Nanobody mutations on the surface of a DUF4325 domain-containing protein

The target is a DUF4325 domain-containing protein from Alphaproteobacteria.

Target sequence: MDAVVNIAKDFSEFPFGRYESHGPFNGARFRNEKLLPLLLNGQSVLVDLSDARGLAASFLEEAFGGLVREGLSVEELRRLLKVVSNTDSSLVSEVWFYIEDAAKAVIH

Starting nanobody, numbered sequentially along the chain: QVQLVESGGGLVQPGGRLRLSCAASGFGGLLGLVQWYRQSPGTERELVAAIYWREGVTDYGDSVKGRFTISRDNAKTTVYLEMNSLKPEDTATYYCSARKLGVEYWGRGTQVTVSS

Modelled complex:
């Protein structure tokens, strides 16, 4: 069954940036602490984006595009990762765009 | 203790074959994307091949496609780079790399020299 990760409840209501230099609740930290330990063990994860404020491109690209850079193929992510938002469904499409775009860059 | 150890380099004639190994340890089930890079003196490091550990999906740089094959042995936690039809321009130090929770690790490299 899916492990549920709610960004607002389990990480921060105001996530920001890519790296520690941008702040403590950044995309790399979210990826490393909340997503990679589950996904790299083959655990299905549902990420709920609802209620988090200001989910900027930099945060989402690092958190989710960074999964590909960490070794989760797009095919594996399509099986294991679900993303939902009650507040802005366009963010779900944006996340998958970053995942697919990151995969194009693995060799190049 | 995270470690990547390359081996298998050497001196070979043009058209020859070598197989490099990258033994990984300390990743604790978090081994994901493993990449081979190479670098010649005076050049930037070039990504030559990659393998997604869990799915076994592979990809290659244009300069080595059709000549190099990347593969894995799950039991030994080892990635291989089989290099065929070697050319003098393949001469370089070859490194493997992988990430664990956002930290990028590199081996020390193994030298491949292709010369008549």
């Amino acid at each position: 069954m899916d492990a549920v990760v709610n960004i607002a409840k389990d990480f921060s209501e105001f996530p920001f940036g890519r790296y520690e230099s941008h702040g403590p609740f950044n995309g790399a930290r979210f990826r490393n602490e909340k997503l990679l330990p589950l996904l790299l063990n083959g655990q299905s994860v549902l990420v709920d984006l609802s209620d988090a404020r200001g989910l900027a491109a930099s945060f989402l690209e690092e958190a989710f595009g960074g999964l590909v850079r960490e070794g989760l193929s797009v095919e594996e992510l399509r099986r294991l990762l679900k993303v939902v938002s009650n507040t802005d469904s366009s963010l779900v499409s944006e996340v998958w765009f970053y995942i697919e775009d990151a995969a194009k860059a693995v060799i190049h | 203790q995270v470690q990547l150890v390359e081996s298998g380099g050497g001196l070979v004639q043009p058209g020859g074959r070598l197989r490099l190994s990258c033994a990984a340890s300390g990743f604790g089930g978090l081994l994901g994307l493993v990449q081979w890079y190479r670098q010649s003196p005076g050049t930037e490091r070039e990504l030559v091949a990659a393998i997604y550990w869990r799915e076994g999906v592979t990809d290659y740089g244009d300069s080595v496609k059709g000549r190099f094959t990347i593969s894995r042995d799950n039991a030994k936690t080892t990635v291989y780079l089989e290099m065929n039809s070697l050319k003098p321009e393949d001469t370089a130090t070859y490194y493997c790399s992988a990430r664990k929770l956002g930290v990028e690790y590199w081996g020390r490299g193994t030298q491949v020299t292709v010369s008549s």

All structures and binding effects described here were computed; none was measured.

The first variant carried a single mutation in CDR3 of the starting design, which served as the current lead: R99K. It was predicted to bind about as well, so the lead did not change. Arg99 lay against the target's Glu70 and formed a salt bridge with it, and Lys99 did both as well. The likely reason for the near tie is that lysine keeps the positive charge that suits an acidic partner. The model also lost a hydrogen bond from the side chain of the binder's Gln35 to the backbone of the target's Val106, with no clear cost in rank.

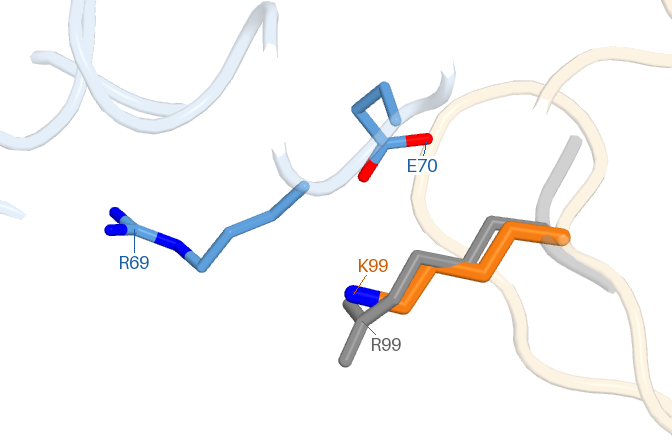
R99K beside the target's Arg69 and Glu70, with the old side chain gray, the new one orange and the target blue. In every panel, a dashed line is a polar contact in that particular model; the description keeps to bonds found in a majority of the models.

The next variant joined a CDR1 mutation to one in CDR2, L30I/Y52H, and it ranked lower than the current lead. Leu30 had rested on the target's Leu40, and Tyr52 had covered the loop residues Gly71, Leu72 and Ser73. Neither replacement could be placed reliably in the model. Histidine is smaller and more polar than tyrosine, which may suit this partly greasy loop less well, but the two mutations were not separated.

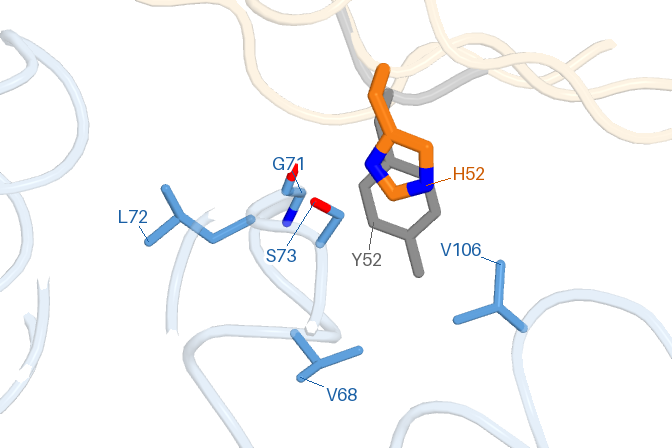
Y52H near the target's Val68, Gly71, Leu72, Ser73 and Val106.

D59I/G102R came next, pairing the end of CDR2 with CDR3. This variant also ranked lower, and the lead stood. Asp59 had sat against the target's Ile107, while Gly102 had used its backbone to hydrogen-bond with the target's Glu70. The positions of both new side chains were uncertain. Arginine could in principle attract Glu70, so charge alone does not account for the result; its bulk, where glycine had none, may have been the problem.

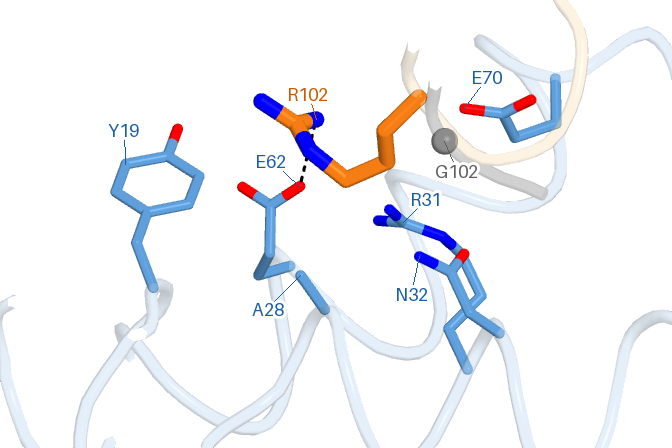
G102R among the target's Arg31, Asn32, Glu62 and Glu70.

G102F then tested the same CDR3 position alone, and it ranked lower. Here the loss belongs to position 102 itself. Gly102 had offered Glu70 a backbone hydrogen bond with no side chain in the way, and the large aromatic ring that replaced it had no dependable placement. Crowding is the plainest inference.

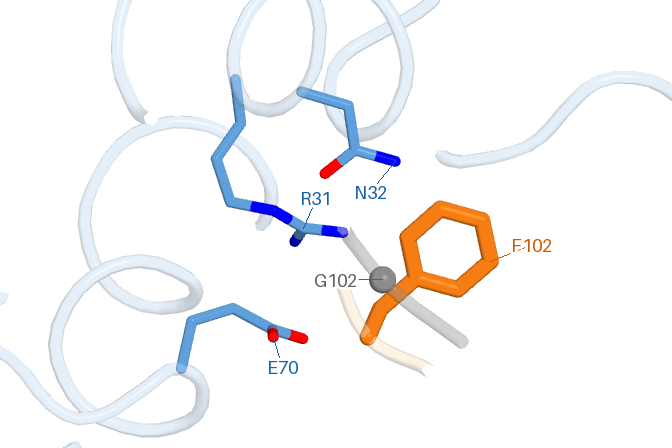
G102F close to the target's Arg31, Asn32 and Glu70.

Three mutations were combined in Y52I/D59E/L101F, two in CDR2 and one in CDR3. The variant was predicted to be weaker than the current lead. It altered Tyr52 on the Gly71 to Ser73 loop, Asp59 beside Ile107, and Leu101, which packed on the target's Asn32 and Leu36 and also hydrogen-bonded to Asn32 through its backbone. The model was unsure of all three new side chains. Isoleucine removes the aromatic ring at 52 and phenylalanine is larger than leucine at 101, but the variant cannot say which change mattered.

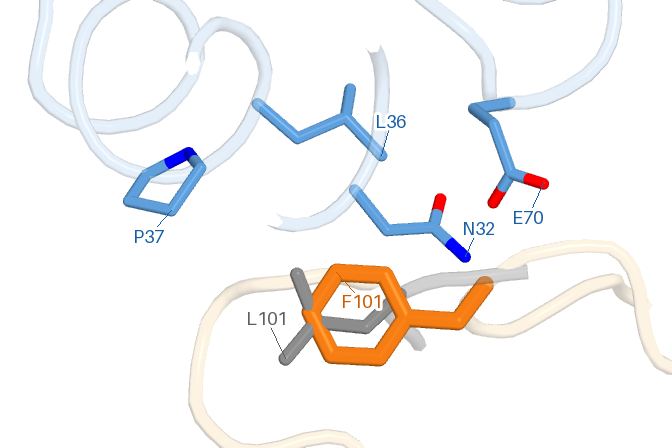
L101F near the target's Asn32, Leu36, Pro37 and Glu70.

L30W/G32N/D59W placed two mutations in CDR1 and one in CDR2, and again the variant ranked lower. Leu30 had packed on Leu40, Gly32 had only grazed Glu70 and Gly71, and Asp59 had leaned on Ile107. None of the replacements settled into a position the model could support. All three are larger than the residues they replaced, so poor fit is a reasonable guess, though not one that can be pinned to a single site.

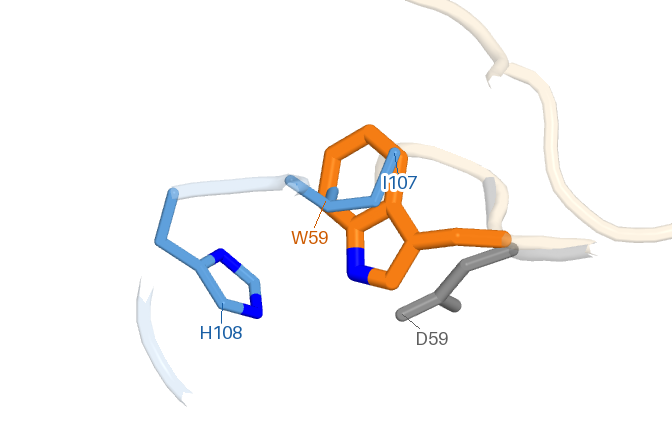
D59W near the target's Ile107 and His108, with the variant laid onto the earlier design's pose.

G102V returned to CDR3 with one mutation, and its predicted binding was worse than the lead's. Valine is much smaller than phenylalanine, yet the model could not place it with confidence either. Together with G102F, this suggests that even a moderate side chain is unwelcome where the glycine backbone meets the target's Glu70.

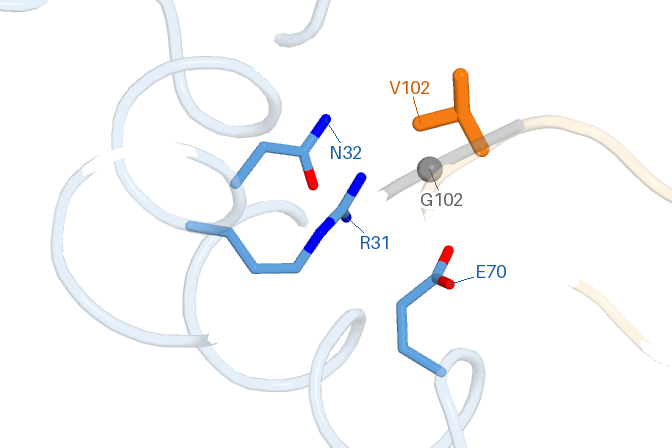
G102V beside the target's Arg31, Asn32 and Glu70.

R99G/L101V/G102R rewrote three neighboring CDR3 positions, and it too ranked below the current lead. Arg99 had supplied the salt bridge to Glu70, Leu101 the packing on Asn32 and Leu36, and Gly102 a backbone hydrogen bond to Glu70. The new side chains were all poorly defined. Glycine at 99 carries no charge to pair with Glu70, which may have contributed, but the three effects remain tangled.

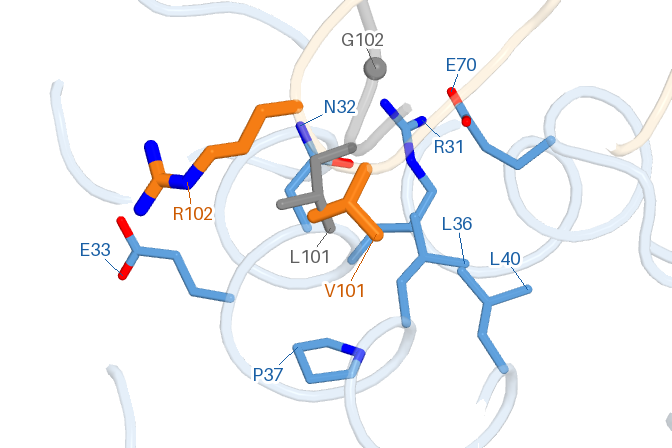
L101V and G102R around the target's Asn32, Leu36, Leu40 and Glu70.

D59N/G102A made two small substitutions, one in CDR2 and one in CDR3. The variant ranked lower all the same. Asparagine is close to aspartate in size but lacks its charge, and alanine adds only a methyl group to glycine. Neither the contact with Ile107 nor the one with Glu70 could be traced reliably afterward. The contacts do not show which substitution was responsible.

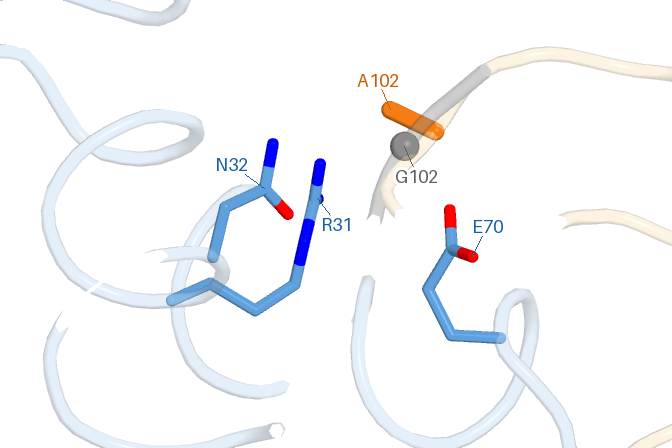
G102A near the target's Arg31, Asn32 and Glu70.

R99F/L101Q changed two CDR3 residues, and the prediction again favored the current lead. Phenylalanine at 99 cannot form the salt bridge that Arg99 made with Glu70, and glutamine at 101 is more polar than the leucine that had packed on Asn32 and Leu36. Either loss could explain the lower rank; the model placed neither new side chain with confidence.

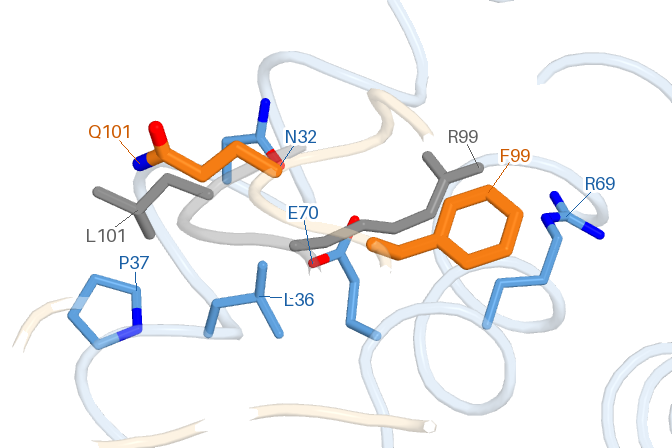
R99F and L101Q near the target's Asn32, Leu36, Arg69 and Glu70.

G32P/L33I altered adjacent positions in CDR1, and the variant ranked lower. Gly32 had made only slight contact with Glu70 and Gly71, whereas Leu33 had packed on Val106. Proline restricts the backbone, which may have disturbed the loop, while isoleucine is a mild change in size and character. With the two made together and both poorly placed, that remains a guess.

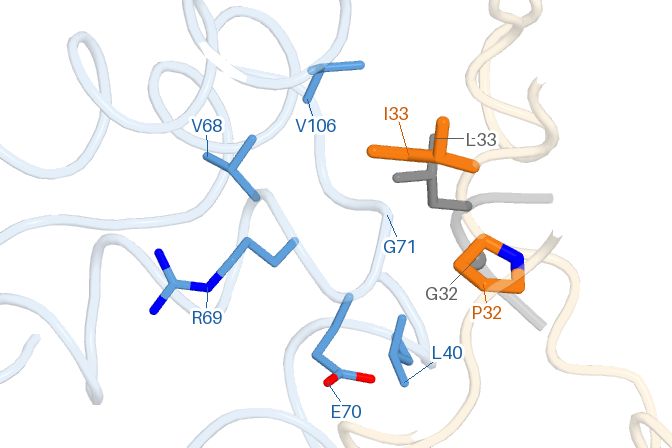
G32P and L33I near the target's Val68, Glu70, Gly71 and Val106.

G29N/V57I paired a CDR1 mutation with one in CDR2. It ranked higher than the starting design and became the current lead. Gly29 had scarcely met Leu40, but Asn29 was modelled with a hydrogen bond to the target's Asn41. Val57 had no lasting contact, and Ile57 touched Ser73 and Glu75 only lightly. A new polar partner and a little more greasy surface are both plausible contributors, and the gain cannot be divided between them.

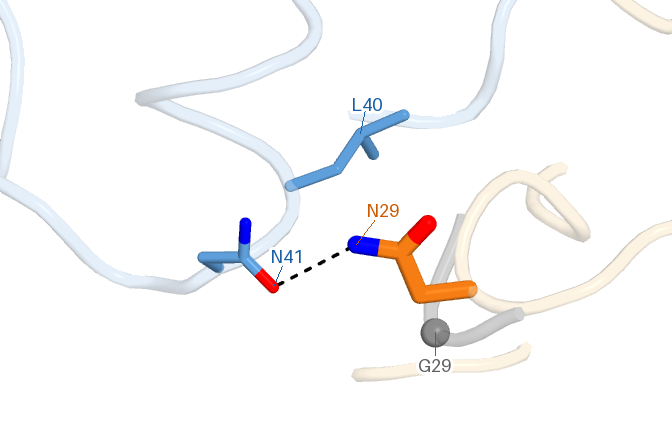
G29N near the target's Leu40 and Asn41.

G32N/I57Y/D59E was built on that new lead, with one mutation in CDR1 and two in CDR2. It ranked far lower. Gly32 and Ile57 had made only light contacts, with Glu70 and Gly71 and with Ser73 and Glu75 respectively, while Asp59 had packed on Ile107. The model lost a clear view of all three positions. Each new side chain is larger than the old one, so crowding may have played a part, but the size of the drop is not explained by the contacts.

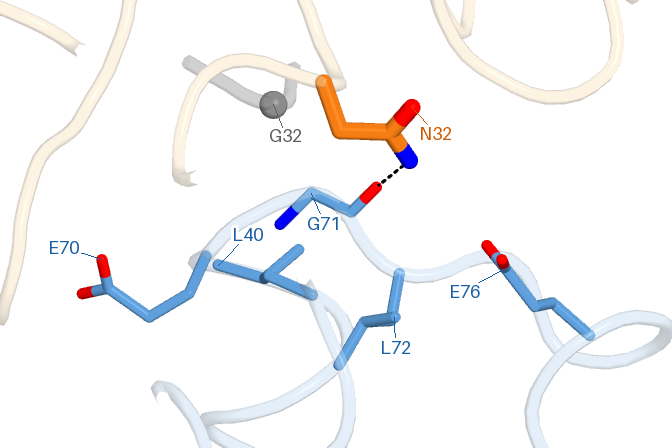
G32N near the target's Leu40, Glu70, Gly71 and Leu72.

N29Q lengthened the CDR1 side chain by one carbon unit, and the variant ranked about level with the current lead, which was kept. Gln29 gave up the modelled hydrogen bond to Asn41 and merely brushed Leu40. Since the loss made no real difference to the prediction, that bond was probably not worth much, and it should not be assumed to account for the earlier gain.

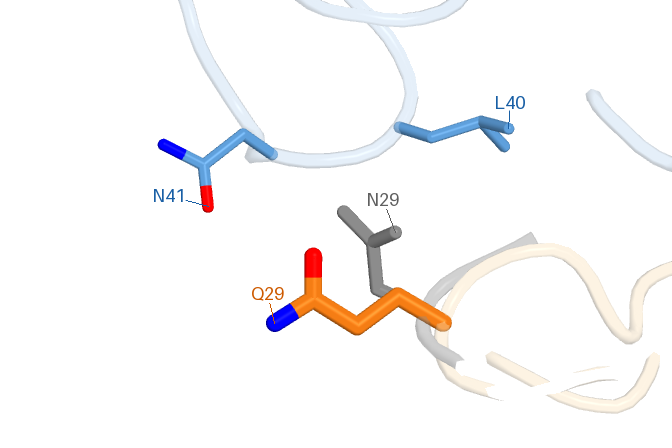
N29Q near the target's Leu40 and Asn41.

L30P/R54T/G102M spread its mutations over all three CDRs, and it ranked far lower. Arg54 had been well engaged: its side chain hydrogen-bonded to the backbone of Leu40, packed on Leu40 and Glu76, and formed a salt bridge with Glu76. Threonine is short and uncharged, so it cannot replace that salt bridge. This may be a large part of the drop, but Leu30 and Gly102 changed as well, and none of the three replacements was placed reliably.

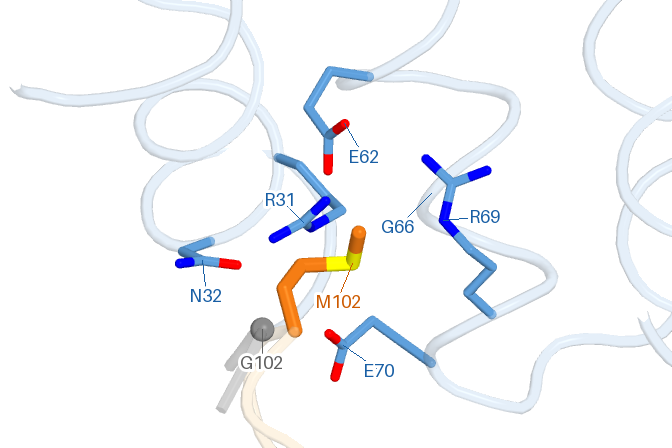
G102M near the target's Arg31, Asn32, Arg69 and Glu70, with the variant laid onto the earlier design's pose.

Y52F/W53V/E55D changed three nearby residues of CDR2. It ranked far higher and replaced the current lead. Phe52 kept the contacts with Gly71, Leu72 and Ser73 and added Val68 and Val106, consistent with an aromatic ring without a hydroxyl suiting a greasy pocket. Position 53 had no steady contact before or after. Glu55 had packed on Glu76 despite the like charge and paired with Arg79; the shorter Asp55 gave up the salt bridge with Arg79, hydrogen-bonded to Ser73, and still sat near Glu76. How much each mutation gave is unknown.

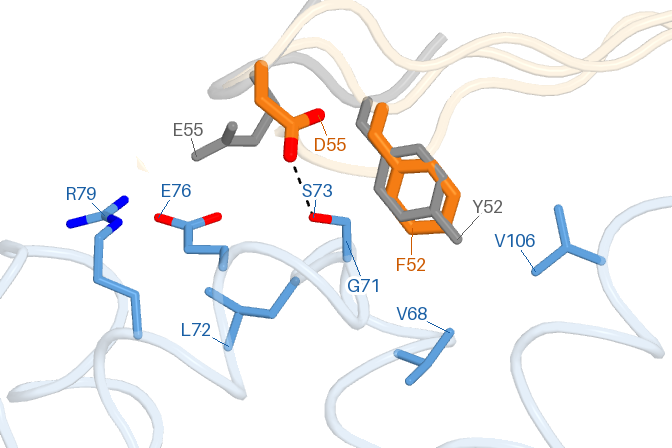
Y52F and E55D near the target's Val68, Leu72, Ser73, Glu76 and Val106.

V103K, a single CDR3 mutation, ranked higher than that design and was carried forward. Neither Val103 nor Lys103 had a steady contact with the target, so the contacts do not explain the predicted gain.

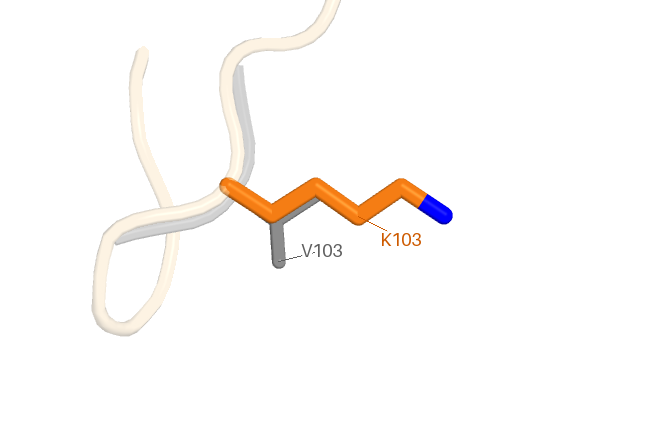
V103K, with no target residue close enough to be drawn.

R54I/D55P/R99V combined two CDR2 mutations with one in CDR3, and it ranked far lower. It removed the charge of Arg54, which held Glu76 and Leu40, and the side chain of Asp55 that had bonded to Ser73. In this lead Arg99 no longer paired with Glu70 but packed on Arg69, a residue of like charge. Losing the polar partners at 54 and 55 is the likeliest cause, though the mutations were not tested apart.

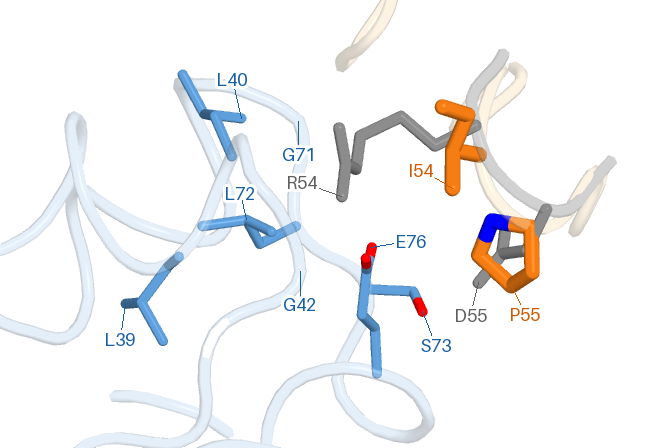
R54I and D55P near the target's Leu40, Leu72, Ser73 and Glu76, with the variant laid onto the earlier design's pose.

R99Y tested CDR3 position 99 alone, and the variant ranked lower. Tyr99 still packed on Arg69 and no longer set two positive charges side by side, which might have been expected to help. The contacts do not explain why it did not.

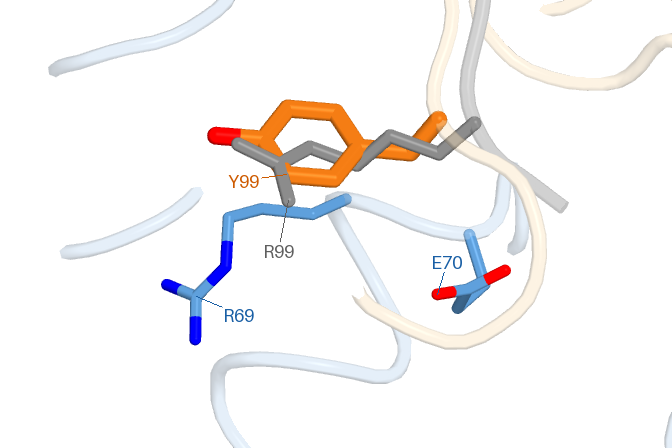
R99Y near the target's Arg69 and Glu70.

The best design overall is therefore the one completed by V103K. It differs from the start by G29N, Y52F, W53V, E55D, V57I and V103K, and it is predicted to bind far better than the start.

Best design: QVQLVESGGGLVQPGGRLRLSCAASGFGNLLGLVQWYRQSPGTERELVAAIFVRDGITDYGDSVKGRFTISRDNAKTTVYLEMNSLKPEDTATYYCSARKLGKEYWGRGTQVTVSS

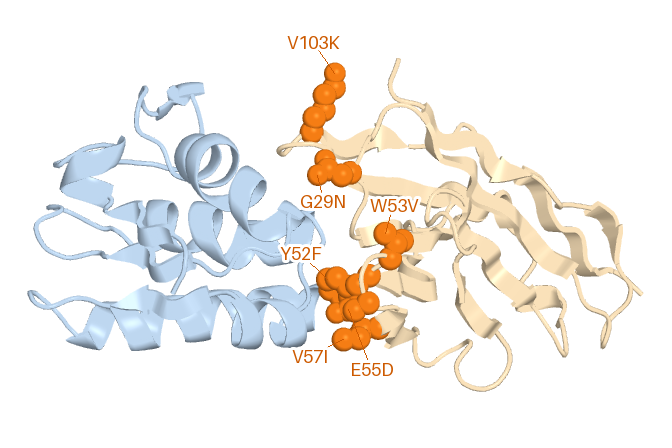
The whole complex, target pale blue and binder pale orange, with the changed side chains as orange spheres.

For this target, the predictions favor a binder that fills the groove around Gly71, Leu72 and Ser73 with an aromatic, largely greasy side chain at 52: phenylalanine was part of the largest gain, while histidine and isoleucine appeared only in weaker variants. They favor keeping Arg54 for Glu76 and the backbone of Leu40, and a short acid at 55 beside Ser73, although both rest on combined mutations. Position 102 is best left as glycine, since phenylalanine and valine each ranked lower alone and every other replacement sat in a weaker variant. Leucines at 30, 33 and 101 and aspartate at 59 also look worth keeping, with more doubt, because none was tested singly. At 99, lysine matched arginine in the starting design, but tyrosine lost ground in the later one, so a positive charge is the safer choice. Position 29 tolerates asparagine or glutamine, and lysine at 103 is favored for reasons the contacts leave open. What to avoid is bulk at 102, loss of charge at 54, and several changes at once among residues that already touch the target.